# Nanobody variants against a bacterial molybdopterin synthase sulfur carrier subunit

## The starting design

The starting design is a 118-residue nanobody directed at the sulfur carrier subunit of bacterial molybdopterin synthase. All structures and outcomes here are computed, so each verdict reflects a predicted interface and no measured affinity.

Target sequence: MNRTKILFFATLRHQAGVRSTEMDLPEGTTVHQLKQLLIERFPGLDWQVMDHCLASVNQEYCDDETPIPTGAEVAFFPPVSGGSPTIL

Starting nanobody: QVQLQESGGGLVQAGGSLRLSCAGSGRTDDIEAIAWFRQAPGKEREFVSSITWEEGFKVYRDSVKGRFTIARDNAANAVYLQMNSLKPEDTAVYYCAALLDDEDYYYWGQGTQVTVSS

Predicted complex (target, then binder):
């Protein structure tokens, strides 16, 4: 088991109801798999937001296929959706 | 509303440096994070770096880590991206974006062009 720190930012923090949590993850768990576990654990998380959200592992931007290393810190931010480069 | 203004772009030779600035106005009290994205012609917009307002939690894209540094200037209510060891593949329009505390929508600046010549 791999003790992982998870951070939620912006609307994800409000949906989860916490700024951070810790979970014991099986060795080799990917970011995608973690998103699935978090939706089950935190029913307030919007599935469509989580599915497309931005993630970092140990402060490095990553994709869903990224394996989570031992003792990692994983952060989630809302997806880049909607906005045009020309915004108010 | 949050309004963002980028500056500091330009033309530079490979190996050179530029410092981008993102100045915010309006409802800046609610900012959770400021991020930099870039978009080259014909390519999708890609994440470059971000910093959270309160915690100073920084994230970098792998290809810029060690070369780019993001920082917040409290006095100027601005975020800077120091870009060192620039490469031609860094050529793009750079956008700053603000993520507010309780929204899942980013507020975008107009963009600033960075061109790195070989």
């Amino acid at each position: 088991m791999n003790r992982t720190k998870i951070l939620f930012f912006a609307t994800l923090r409000h949906q989860a109801g916490v700024r951070s949590t810790e979970m014991d993850l099986p060795e080799g768990t990917t970011v995608h798999q973690l998103k699935q576990l978090l939706i089950e654990r935190f029913p307030g998380l919007d599935w469509q937001v989580m599915d497309h959200c931005l993630a970092s592992v140990n402060q490095e931007y990553c994709d869903d296929e990224t394996p989570i290393p031992t003792g990692a810190e994983v952060a989630f931010f809302p997806p880049v959706s909607g906005g045009s480069p020309t915004i108010l | 509303q949050v309004q963002l203004q980028e500056s500091g772009g330009g033309l530079v030779q490979a190996g050179g440096s530029l410092r981008l600035s993102c100045a915010g106005s309006g409802r800046t009290d609610d900012i959770e994070a400021i991020a930099w994205f870039r978009q080259a012609p014909g390519k999708e917009r890609e994440f470059v770096s971000s910093i959270t307002w309160e915690e100073g939690f920084k994230v970098y894209r792998d290809s810029v880590k060690g070369r780019f540094t993001i920082a917040r200037d409290n006095a100027a209510n601005a975020v800077y991206l120091q870009m060192n060891s620039l490469k031609p593949e860094d050529t793009a329009v750079y956008y700053c974006a603000a993520l507010l505390d309780d929204e899942d929508y980013y507020y975008w600046g107009q963009g600033t062009q960075v061109t790195v010549s070989s």

Numbering is sequential along each chain, without an antibody numbering scheme. The nanobody's CDR2 lies against target strands bearing F9 and F77, and the adjacent framework meets target Q59, E60 and Y61. CDR1 and CDR3 approach target A10 and the helix carrying T11, R13 and H14, while CDR3 and the framework also contact the target loop from P78 to V80.

Every mutation is in the nanobody. Each variant is built on and compared with the baseline, the best design so far.

## L99V and D104L

In CDR3, L99 packs against target A10 and P78, and D104 against target T11 and P78. The modelled interface improves, and this variant becomes the baseline.

V99 only grazes its partners, while L104 contacts target T11 and V49, and nanobody Y106 adds packing on target P78. Leucine plausibly suits this largely nonpolar patch better than a carboxylate, though neither mutation is tested alone.

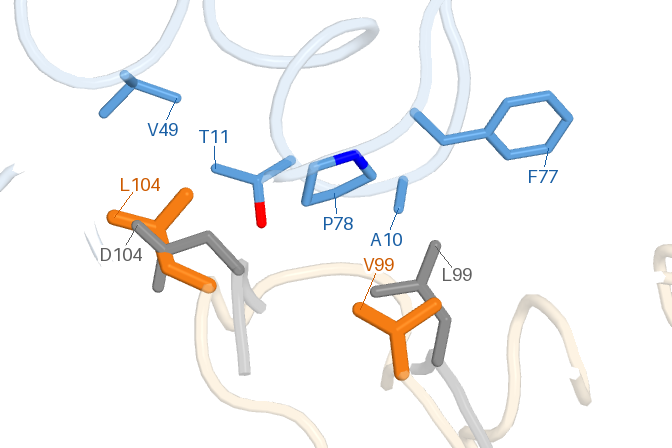
L99V and D104L near target A10, T11, V49 and P78, with old side chains gray, new ones orange and target residues blue. These views use one predicted model apiece and draw its polar contacts as dashes; the discussion ignores those that don't recur across predictions.

## E103H and Y106D

E103 in CDR3 makes a backbone hydrogen bond to target T11. Y106 packs along target P78, P79 and V80 and hydrogen-bonds to the P78 backbone. The pair is predicted to be strongly deleterious.

H103 loses the bond, and D106 gives up both prolines, keeping target V80 and bonding to S81. The new polar contacts apparently cannot offset these losses.

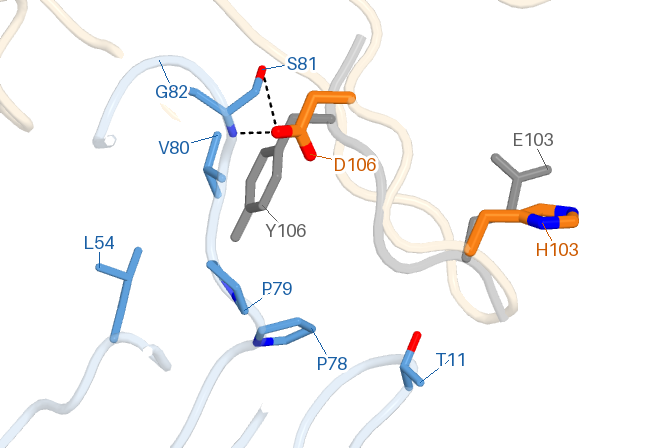
E103H and Y106D beside target T11, P78, P79, V80 and S81.

## V59E and D101N

V59 in CDR2 sits among target S56, E60, Y61 and F77. D101 in CDR3 forms a salt bridge with target R13 and hydrogen bonds with T11 and H14. By the model, this variant is far less likely to bind.

No reliable pose emerges. Burying a carboxylate near target E60 is a plausible cause, although D101N may contribute.

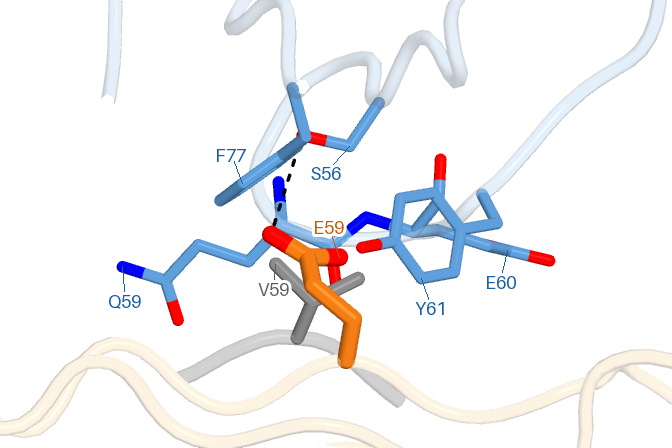
V59E among target S56, E60, Y61 and F77.

## F57L and L104V

F57 in CDR2 contacts target L7, F9, Q59, E73, A75 and F77, while L104 touches target T11 and V49. The modelled interface deteriorates sharply.

L57 reaches only target F9 and Q59, and V104 only T11. Both smaller side chains probably leave hydrophobic surface uncovered.

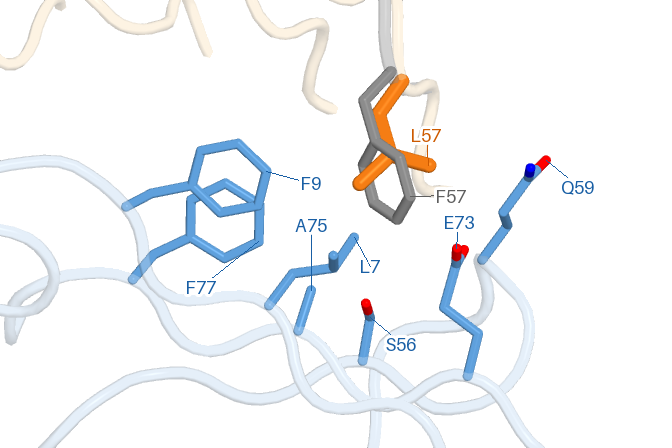
F57L against target L7, F9, Q59, A75 and F77.

## F57L and D101Y

The same replacement of F57 on the target strands now accompanies a change to D101, the partner of target T11, R13 and H14. The combination is expected to reduce affinity.

L57 again retains only target F9 and Q59, and Y101 only H14. A new salt bridge from nanobody E54 to target R19 does not appear to compensate.

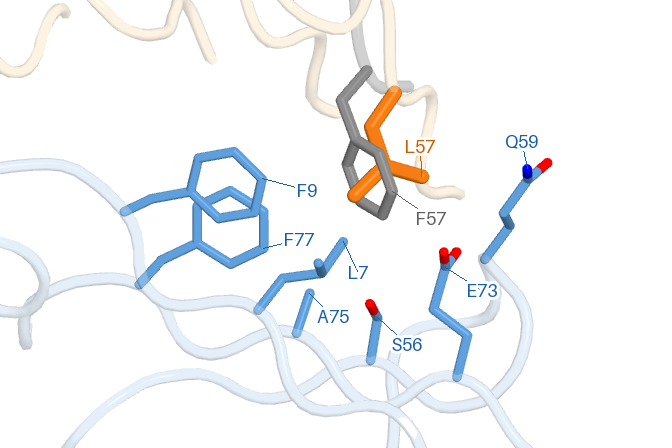
F57L beside target F9, Q59, E73 and F77.

## D101M and L104I

Both CDR3 residues face target helices, D101 at T11, R13 and H14, and L104 at T11 and V49. This variant is less likely to bind, by the model.

M101 makes no lasting contact, and I104 trades target V49 for P78. The loop may be less well anchored as a result.

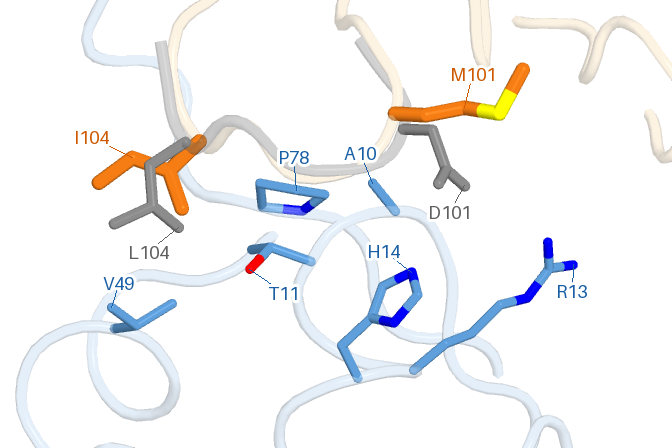
D101M and L104I near target T11, R13, H14, V49 and P78.

## F57R and V59H

F57 and V59 occupy neighbouring CDR2 sites, both touching target F77. Replacing them is expected to reduce affinity greatly.

The complex cannot be modelled with confidence. Two larger, polar side chains probably fit poorly on this closely packed surface.

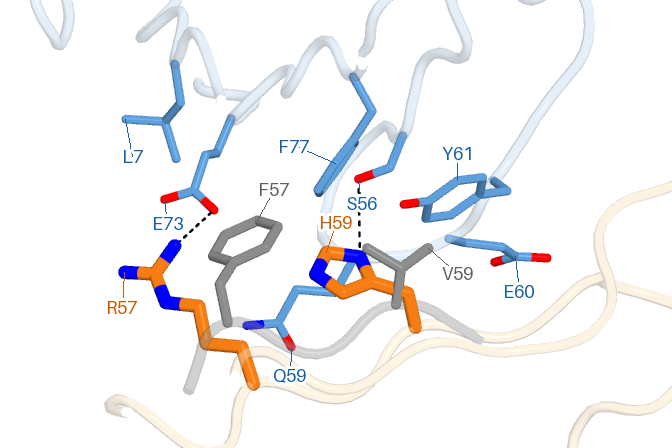
F57R and V59H around target L7, Q59, E60, Y61 and F77.

## F57W and D101S

F57 covers the target strands around F9 and F77, and D101 bonds to the helix at R13 and H14. The modelled interface deteriorates substantially.

W57 preserves the phenylalanine's contacts and adds a hydrogen bond to target E73, while S101 keeps only the backbone bond to target T11. The larger ring may be strained, but the contacts do not establish the cause.

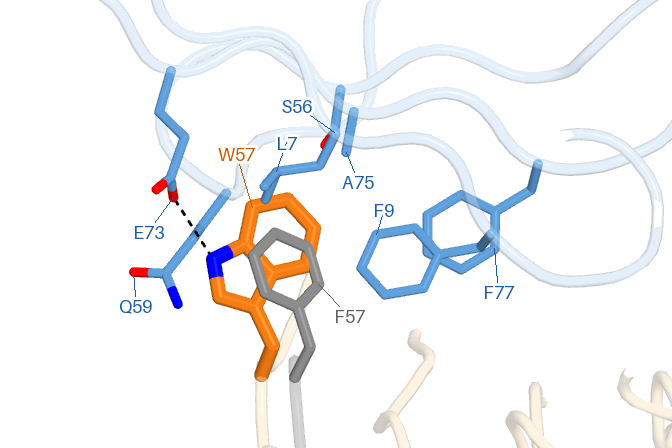
F57W against target L7, F9, E73 and F77.

## K58S and Y106H

K58 in CDR2 bonds to target Q59 through its backbone, and Y106 lies along target P78 to V80. A strongly deleterious effect is predicted.

S58 preserves the bond, whereas H106 touches only target V80. This points toward the lost proline packing and P78 hydrogen bond.

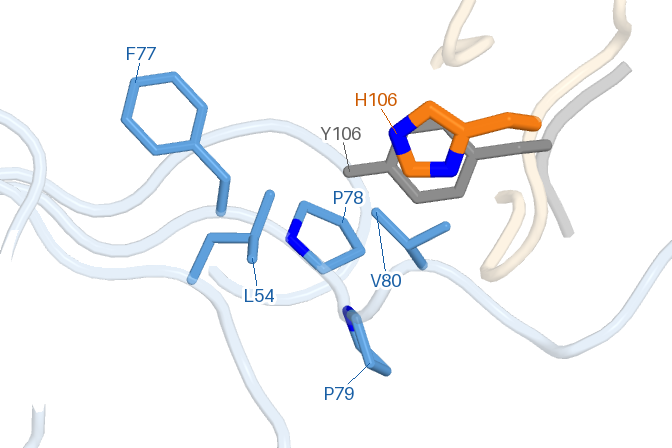
Y106H beside target P78, P79 and V80.

## T52M and L104W

T52 in CDR2 packs against target F9 and F77, and L104 against target T11 and V49. The model makes this variant much less likely to bind.

Both replacements keep their partners, but nanobody K58, D101 and Y106 each lose a hydrogen bond to the target. The added bulk may push the surfaces out of register.

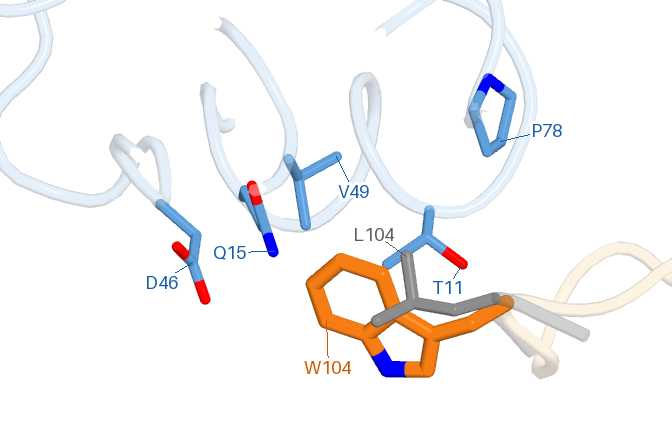
L104W near target T11, Q15, V49 and P78.

## D101T and D102Q

D101 engages target T11, R13 and H14, while its CDR3 neighbour D102 only brushes T11 and H14. The pair is predicted to be roughly neutral, and the baseline stays.

T101 retains just the backbone bond to target T11, and Q102 packs on H14. The salt bridge from position 101 therefore seems dispensable here, perhaps because Q102 compensates.

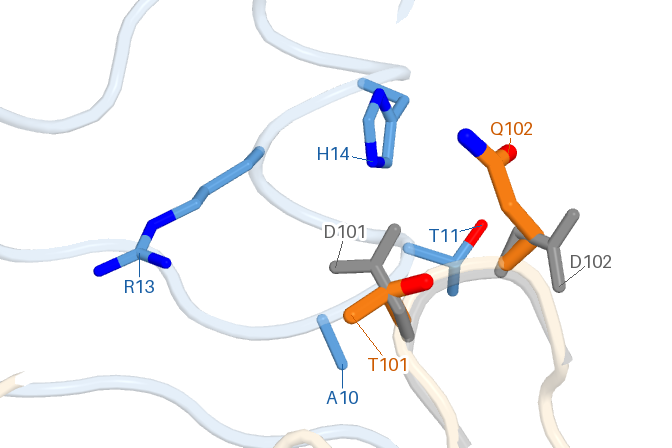
D101T and D102Q beside target T11, R13 and H14.

## E32D and K58L

E32 in CDR1 packs on target A10 and forms a salt bridge with R13, and K58 makes a backbone bond to target Q59. The mutations are expected to enhance affinity, and both enter the baseline.

D32 keeps those contacts and adds a hydrogen bond to the target A10 backbone. L58 keeps its bond, and nanobody V99 now packs on target A10. The shorter acid may fit more snugly, though its contribution is not isolated.

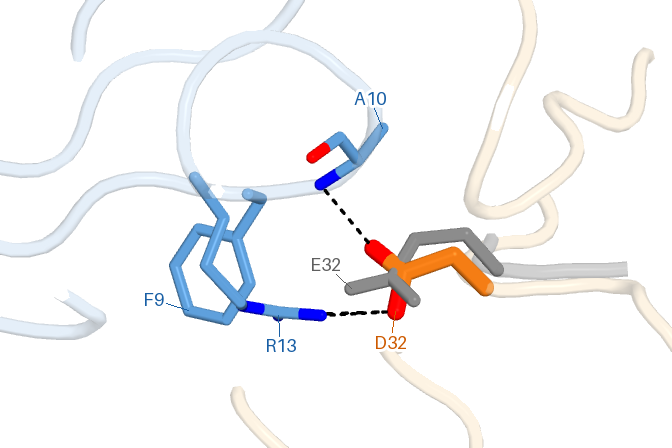
E32D near target F9, A10 and R13.

## V59Y and Y105R

V59 is enclosed by target S56, E60, Y61 and F77, whereas Y105 in CDR3 has no persistent target contact. The predicted effect is severely deleterious.

The model finds no dependable binding pose. Tyrosine may overfill the valine's site, although an indirect effect of Y105R remains possible.

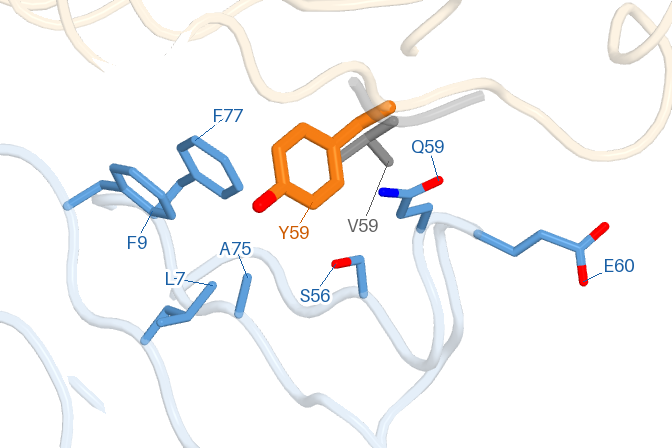
V59Y among target S56, Q59, E60 and F77.

## F57I and Y106D

F57 rests on the target strands around F9 and F77, and Y106 on the loop from P78 to V80. With both replaced, binding is far less likely, by the model.

The nanobody has no well-defined placement, plausibly because two separate patches lose their aromatic packing at once.

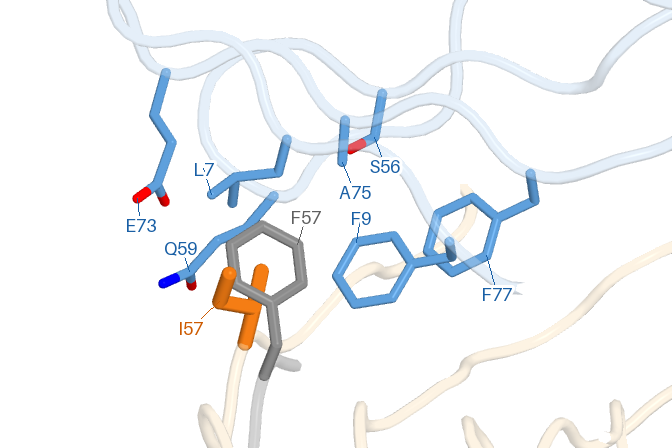
F57I against target L7, F9, A75 and F77.

## A33V and T52S

A33 in CDR1 makes no stable target contact, while T52 touches target F9 and F77. The pair is predicted to be beneficial and is carried into the baseline.

V33 now packs on both phenylalanines, and S52 retains F9. Trimming position 52 may make room for valine to cover this aromatic patch, so the mutations could act together.

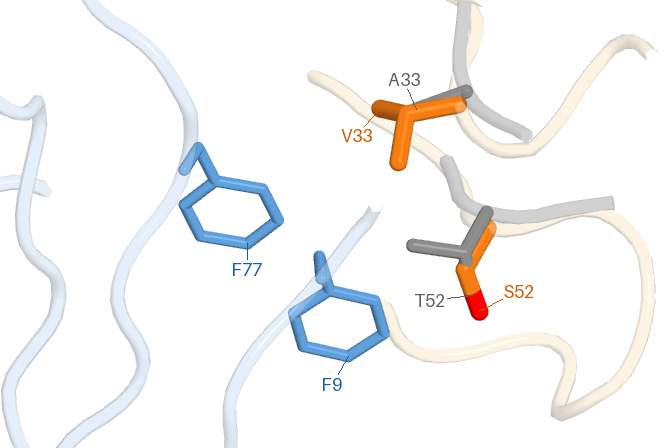
A33V and T52S beside target F9 and F77.

## L100M and Y106K

L100 in CDR3 lightly touches target A10 and T11, and Y106 packs along target P78 to V80. The modelled interface deteriorates markedly.

M100 remains peripheral, while K106 has no sustained contact. A flexible, charged chain is probably a poor substitute for a ring lying against prolines.

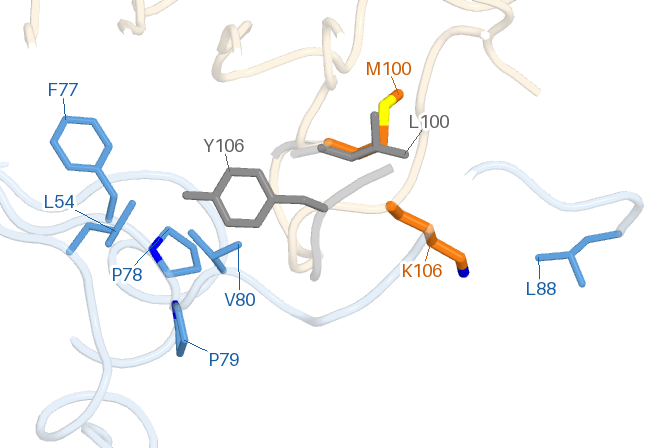
L100M and Y106K, with target F77, P78, P79 and V80.

## D101F and Y106M

D101 bonds to target T11, R13 and H14, and Y106 to the target P78 backbone beside its packing site. A large reduction in affinity is expected.

F101 keeps only the backbone bond to target T11, and M106 only the contact with V80. Hydrophobicity alone seems insufficient at position 106, though D101F may add to the loss.

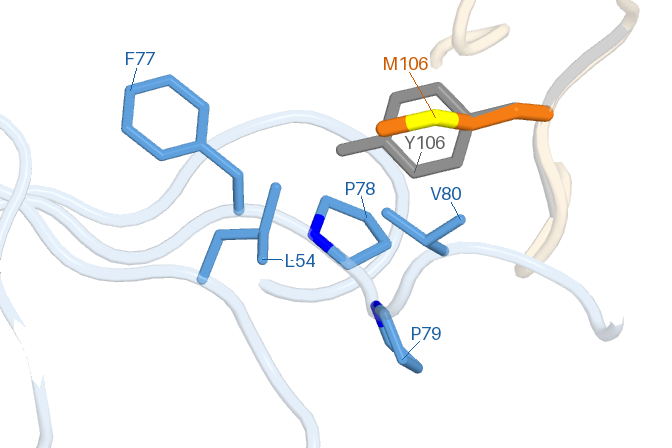
Y106M beside target P78, P79 and V80.

## F57D and Y105H

F57 spans the target strands, including E73, while Y105 lacks a regular target partner. These mutations are predicted to be highly deleterious.

D57 loses the ring's packing and places a negative charge near target E73, while H105 still makes no steady contact. Lost packing and charge repulsion are the likely causes.

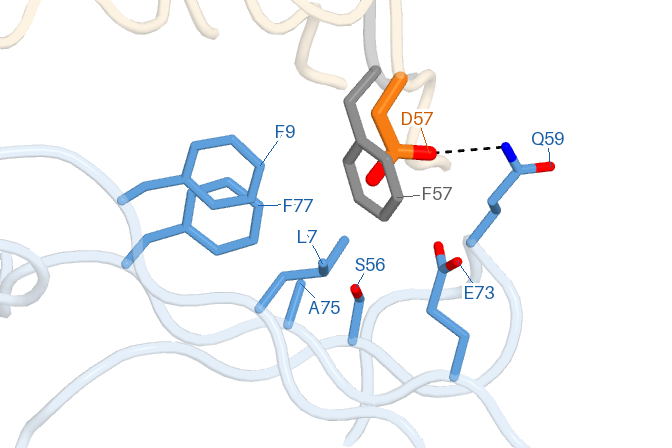
F57D near target L7, F9, E73 and F77.

## The final design

The best design carries E32D, A33V, T52S, K58L, L99V and D104L. Its interface is confidently predicted, and by the model it is far more likely to bind than the starting nanobody.

Final nanobody: QVQLQESGGGLVQAGGSLRLSCAGSGRTDDIDVIAWFRQAPGKEREFVSSISWEEGFLVYRDSVKGRFTIARDNAANAVYLQMNSLKPEDTAVYYCAAVLDDELYYYWGQGTQVTVSS

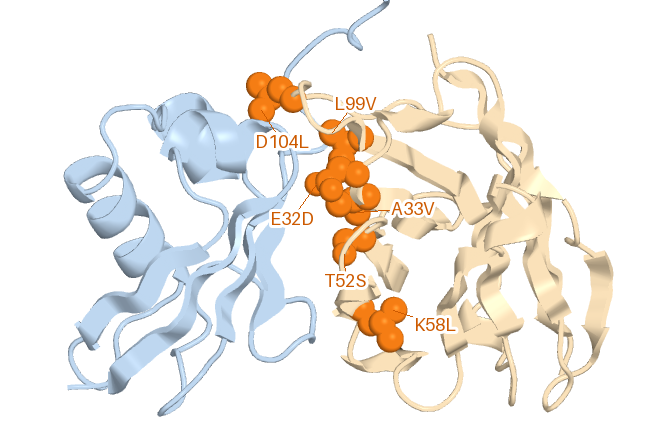
The final complex, with the target pale blue, the nanobody pale orange and side chains that differ from the start shown as orange spheres.

## What the predictions favor

The predictions favor closely fitted hydrophobic packing around target F9 and F77, with nanobody phenylalanine at 57, valine at 59, and valine at 33 beside a small serine at 52. They also favor tyrosine at 106, which both covers target P78 to V80 and bonds to the backbone, and leucine at 104 against target T11 and V49.

Polar contacts border this packing. Nanobody D32, E54, E55 and D101 pair with target R13 or R19, although position 101 tolerates threonine alongside Q102. The nanobody backbone at 58 and 60 bonds to target Q59 and Y61.

The changes to avoid are acids facing target E60 or E73, extra bulk at nanobody positions 52, 59 and 104, and replacement of F57 or Y106. Every variant altering F57, V59 or Y106 fares worse in the model, but all mutations come in pairs, so these preferences for single positions remain inferences.